# Side-chain swaps in a minibinder against a TetR family regulator

The target is a TetR family regulatory protein from Streptosporangiaceae. Its site is mostly helical, combining aromatic and aliphatic side chains with polar and charged ones.

Target sequence: MPKQVDYEARRRHIAEAVCDLIDRHGPEGVTLRDVAQQADVSMGAVQRCFATKDEMLAFALHRITERVTAQGQEEIAASAVNESAVTLLTATLRTIALIEPHQRRDARIMVAFTAHATAIPTLAEILRQAHAKTRDLLAWLIRYGQQTGAFRDDLDVDLEAETLLSLVEGSTSLALLGHRPTVPARDMLTRRIDGLLMRPSRPSRPASSTAIT

Starting binder sequence: PLPLEEQFDAIQGRLGKPPNELTEEELEAQTDEAAEEVFIEEYGAGGSPLFLFLFKIAAKAPMRKRRR

The binder has 68 residues, and every residue numbered higher here belongs to the target. Binder helix 1 lies against Trp140, Tyr144 and Gln147, a loop meets Lys133, and helix 3 reaches across Gln73, Ile76, Glu83, Leu88, Leu137, Trp140 and Tyr144.

All structures and binding outcomes here are computed, not measured. Each step alters the incumbent, the best design so far, and is judged against it.

## Helix 3 and its neighbors

Step 1 puts tyrosine in place of both Phe51, which rests on the target's Leu137 and Trp140, and Phe53, which lies against Gln73 and Ile76. The variant is a poorer predicted binder and is set aside. Both rings keep their partners, Tyr53 hydrogen-bonds to the Gln73 backbone, and binder Leu54 reaches Leu141. These contacts do not explain the loss, though partly burying a hydroxyl may be costly.

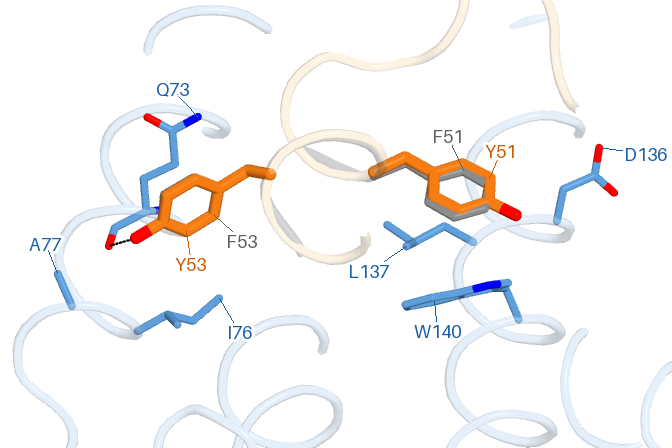
Tyrosine in place of Phe51 and Phe53 near Gln73, Ile76, Leu137 and Trp140, with old side chains gray, new ones orange and target residues blue. The close-ups each come from a single predicted structure, whose polar contacts are dashed; only those that persist from model to model count as bonds in the text.

Step 2 tries aspartate in place of Gly46, whose backbone hydrogen-bonds to Lys133, and alanine in place of Leu54, which contacts Leu88 and Leu137. The pair is predicted to be beneficial and joins the incumbent. Asp46 keeps the backbone bond, Ala54 only grazes the two leucines, and binder Leu50 now meets Gly72. An acid may suit the nearby lysine, or a smaller side chain may let the helix settle, but neither swap can be credited alone.

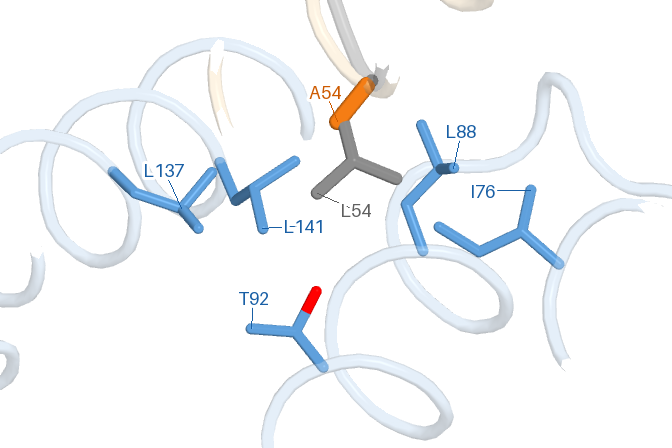
Alanine in place of Leu54, beside the target's Leu88, Leu137 and Leu141.

Step 3 combines threonine in place of Leu4, which touches Trp140, Tyr144 and Gln147, with tyrosine in place of Phe51, now against Asp136, Leu137 and Trp140. This is predicted to be severely damaging, and neither swap is kept. The binder cannot be placed reliably. Adding hydroxyls at two hydrophobic contacts with Trp140 is a plausible cause.

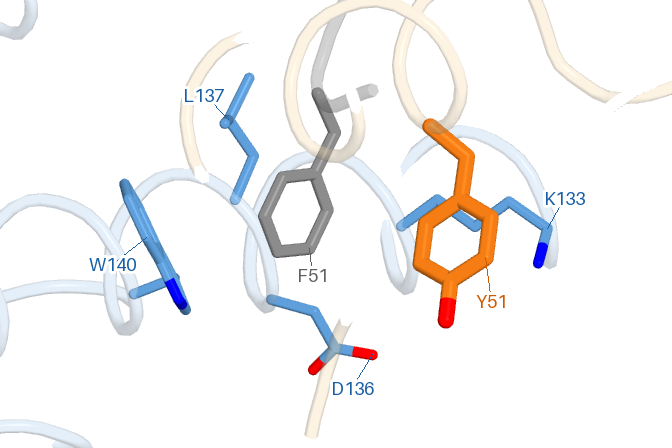
Tyrosine in place of Phe51, near the target's Asp136, Leu137 and Trp140.

Step 4 brings valine in place of Ile57, which sits on Asn82, Glu83 and Leu88, and methionine in place of Lys60, which just brushes Glu83. The swaps are predicted to be neutral, so the incumbent stands. Val57 trades Leu88 for Ile76, and Met60 finds no lasting partner. The lysine's charge seems to contribute little.

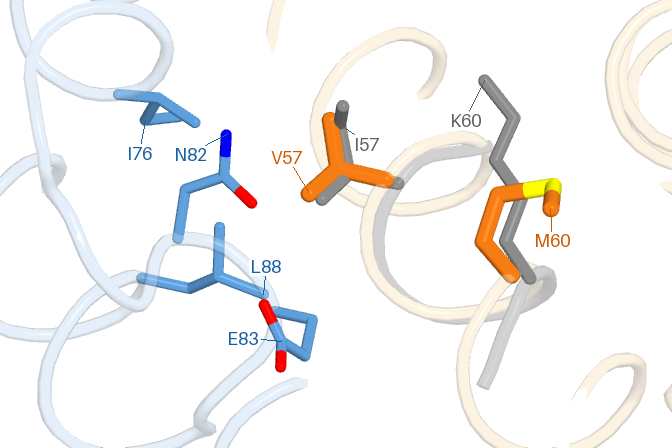
Valine in place of Ile57 and methionine in place of Lys60, with the target's Ile76, Asn82, Glu83 and Leu88.

## Around the target's Trp140 and Tyr144

Step 5 sets arginine in place of Tyr43 and tryptophan in place of Phe55, replacing two rings that lean on Trp140. The result is a far poorer predicted binder and is dropped. No dependable bound arrangement emerges, so crowding by the larger ring and an ill-suited new charge are only possibilities.

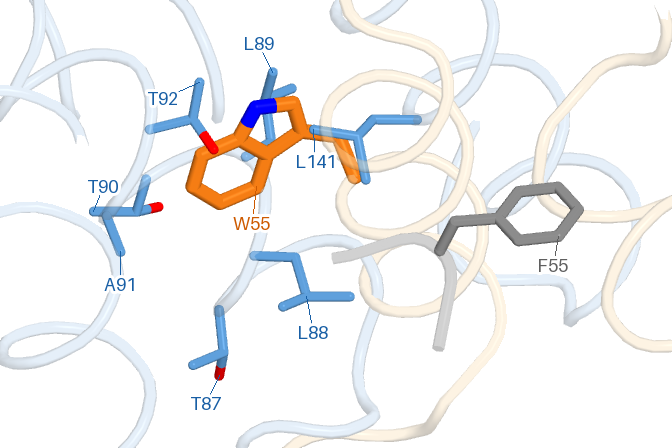
Tryptophan in place of Phe55, with the variant overlaid on the earlier design's pose, near the target's Leu88, Thr92 and Leu141.

Step 6 has alanine in place of Pro49, which skims Thr69 and Gln73, and glutamate in place of Phe51, the ring against Asp136, Leu137 and Trp140. Predicted to be strongly deleterious, the pair is not retained. Ala49 makes the same faint contacts, but Glu51 holds only Leu137, and binder Gln7 loses its hydrogen bond to Trp140. Exchanging a ring for an acid beside Asp136 is the likelier culprit, although it is not tested alone.

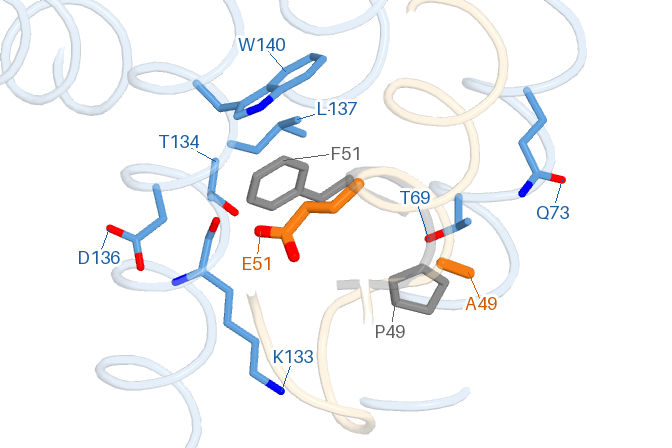
Glutamate in place of Phe51 and alanine in place of Pro49, with the target's Thr69, Gln73, Asp136, Leu137 and Trp140.

Step 7 introduces aspartate in place of Phe8, which lies on Trp140 and Tyr144, and glutamine in place of Ser48, in light contact with Lys133. A much poorer predicted binder results, leaving the incumbent unchanged. Its position on the target is uncertain, but a short, charged side chain is probably a poor substitute for a ring against two aromatics.

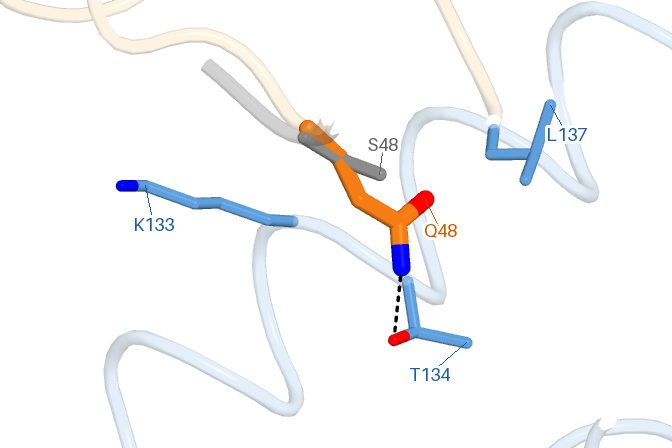
Glutamine in place of Ser48, near the target's Lys133, Thr134 and Leu137.

Step 8 puts isoleucine in place of Ala58, which nestles against Trp140 and Tyr144 and bonds to the latter through its backbone. The swap is predicted to be damaging, so alanine stays. Ile58 reaches Leu88 but loses the hydrogen bond. Although binder Leu50 gains Gln73, Gln7 loses its bond to Trp140, Phe8 leaves Tyr144 and Phe51 leaves Asp136. The extra bulk appears to shift the binder away from several partners.

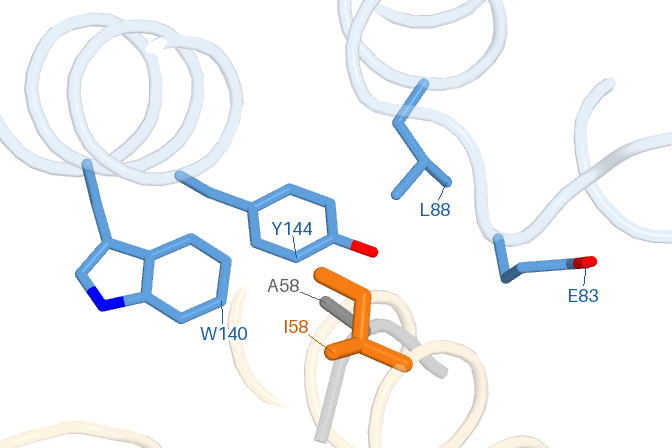
Isoleucine in place of Ala58, among the target's Glu83, Leu88, Trp140 and Tyr144.

## The aliphatic contacts of helix 3

Step 9 tests isoleucine in place of Leu50, which spans the target's Gly72 and Leu137. This is predicted to be deleterious, and leucine remains. Ile50 touches Gly72 but no longer Leu137. Since the two side chains are the same size, branching closer to the backbone probably gives the wrong shape to bridge the gap.

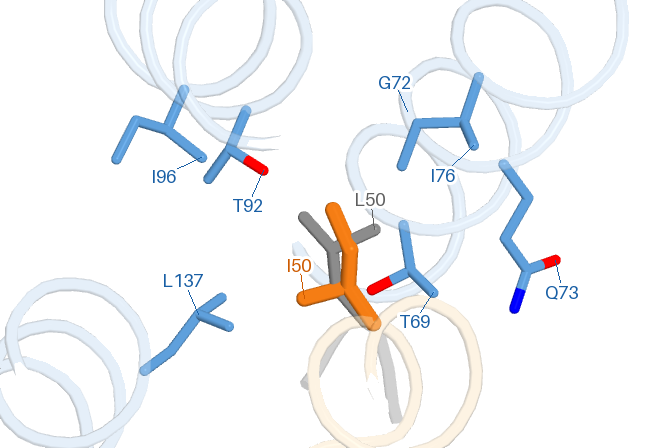
Isoleucine in place of Leu50, with the target's Gly72, Thr92, Ile96 and Leu137.

Step 10 tests leucine in place of Ile57, the partner of Asn82, Glu83 and Leu88. The swap is predicted to be tolerated, without enough benefit to be adopted. Leu57 retains only Asn82. Together with the valine variant, this suggests that the exact aliphatic shape matters little beside this target loop.

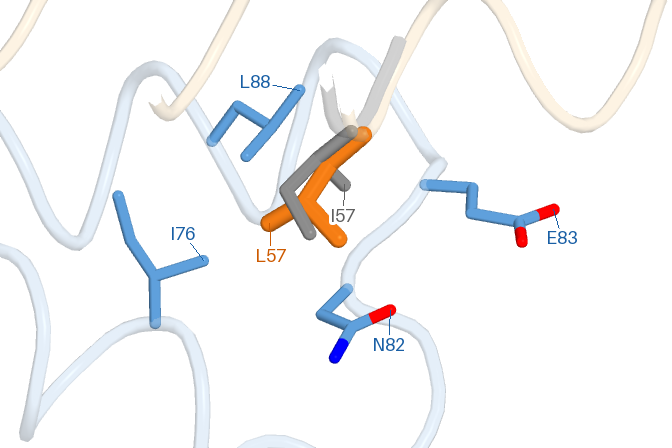
Leucine in place of Ile57, near the target's Asn82, Glu83 and Leu88.

## Helix 1 and the loop beside Lys133

Step 11 uses proline in place of Leu4, which contacts Trp140, Tyr144 and Gln147. The variant is a better predicted binder and becomes the incumbent. Pro4 keeps those partners and adds Arg143. Proline is often comfortable at the start of a helix, and its compact, nonpolar ring may fit this surface while stiffening the backbone.

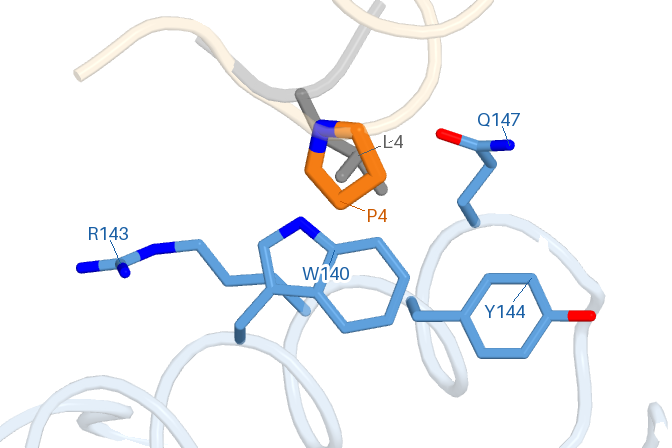
Proline in place of Leu4, against the target's Trp140, Arg143, Tyr144 and Gln147.

Step 12 pairs leucine in place of Asp46, which now forms both a backbone hydrogen bond and a salt bridge with Lys133, with histidine in place of Leu50, between Gly72 and Leu137. The combination is predicted to be damaging and is discarded. Leu46 hardly reaches Lys133, whereas His50 keeps both contacts and hydrogen-bonds to Thr92. The cost could come from releasing the lysine, burying a polar ring, or both.

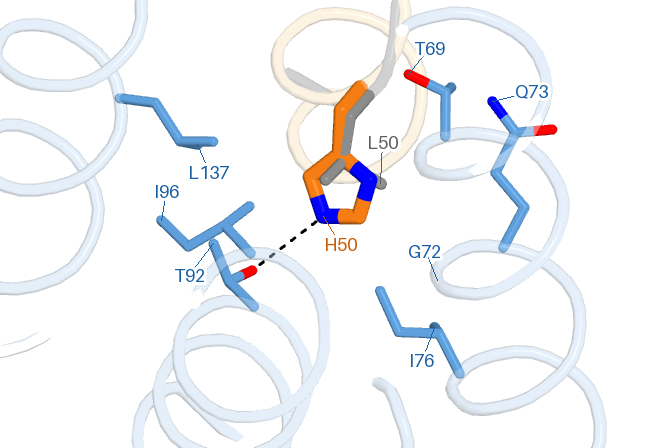
Histidine in place of Leu50, near the target's Gly72, Thr92 and Leu137.

## Helix 2 and the middle of helix 3

Step 13 puts alanine in place of Glu28, a helix 2 residue with no persistent target contact. The change is predicted to be neutral and is not carried forward. Binder Glu5 gains a hydrogen bond to Gln147, but Ala28 stays clear of the target, which probably explains the indifference.

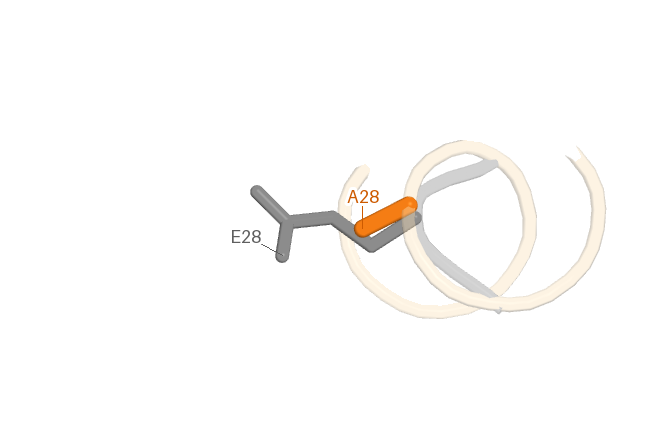
Alanine in place of Glu28, with no target residue close enough to draw.

Step 14 tries asparagine in place of Ala54, which lightly touches Leu88 and Leu137. This is a far poorer predicted binder, so alanine is kept. The model gives no trustworthy placement. Because the similarly sized leucine could sit here, the likely trouble is a polar amide facing hydrophobic side chains that cannot satisfy its hydrogen bonds.

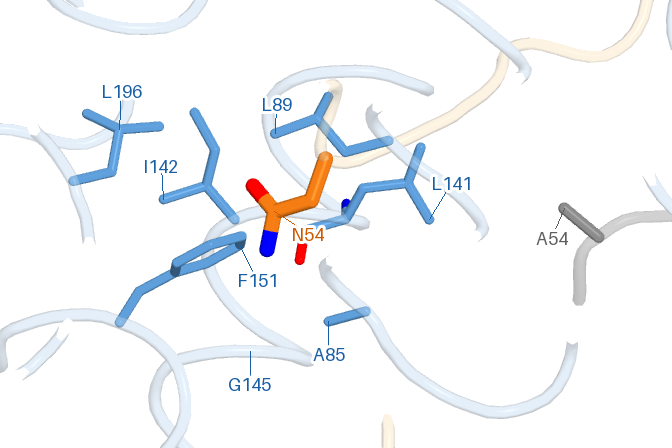
Asparagine in place of Ala54, with the variant overlaid on the earlier design's pose, near the target's Leu89, Leu141 and Ile142.

## The edge at the target's Gln147

Step 15 takes phenylalanine in place of Glu5, whose backbone bonds to Gln147, and isoleucine in place of Tyr43, now only glancing off Trp140. Together they are predicted to be deleterious, and the incumbent holds. Phe5 keeps the bond and lies against Gln147 and Thr148, while Ile43 has no regular partner. Binder Arg64 also loses its salt bridge with Glu83, which may outweigh the added packing.

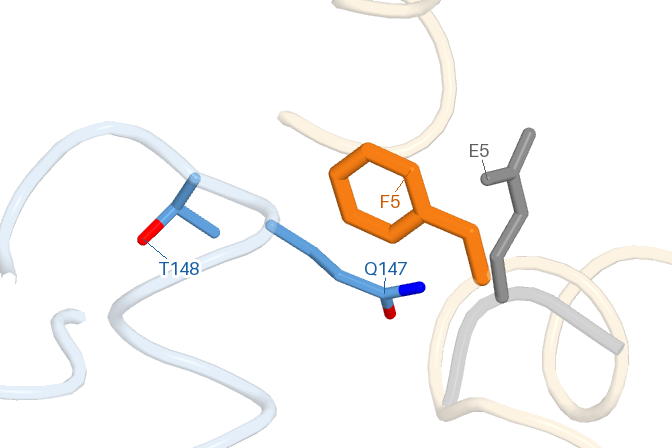
Phenylalanine in place of Glu5, beside the target's Gln147 and Thr148.

Step 16 has serine in place of Glu5, with its backbone link to Gln147. The swap is predicted to be tolerated but no improvement, and glutamate stays. Ser5 makes the same bond, presumably because a backbone interaction needs no particular side chain.

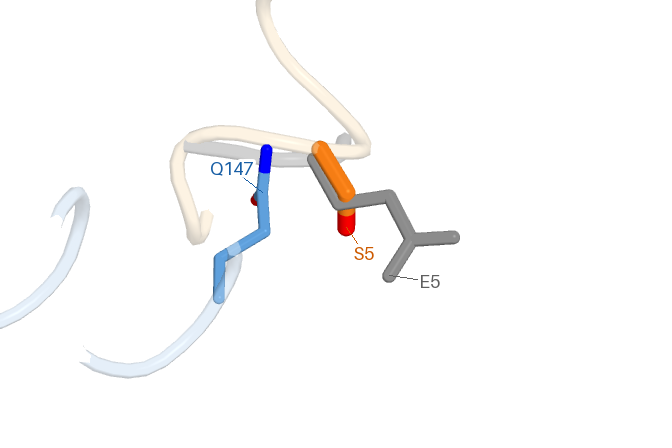
Serine in place of Glu5, next to the target's Gln147.

## The whole interface

The best design carries proline in place of Leu4, aspartate in place of Gly46 and alanine in place of Leu54. It is a far better predicted binder than the start, and its interface is modelled with confidence.

Final binder sequence: PLPPEEQFDAIQGRLGKPPNELTEEELEAQTDEAAEEVFIEEYGADGSPLFLFAFKIAAKAPMRKRRR

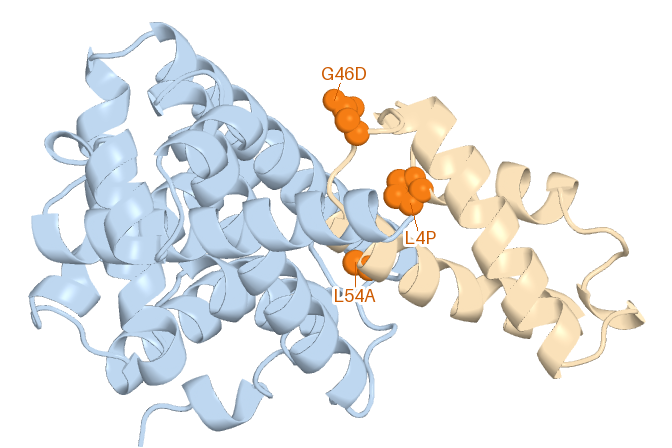
The final complex, with the target pale blue, the binder pale orange and side chains that differ from the start as orange spheres.

The predictions favor a nonpolar cover over the target's Trp140 and Tyr144: proline at binder position 4, a small alanine at 58, and phenylalanines at 8, 51 and 55, though those rings are varied only in paired swaps. Leucine at 50 bridges Gly72 and Leu137, and Phe53 covers Gln73 and Ile76. Aspartate at 46 and alanine at 54 are favored together. Polar links join binder Asp46 to Lys133, Gln7 to Trp140 and Arg64 to Glu83.

Position 57 accepts other branched aliphatic residues, and positions 5, 28 and 60 show some latitude. The predictions argue against bulk at 58, isoleucine at 50 and a polar amide at 54, and, less directly, against bringing charges or hydroxyls into the aromatic contacts.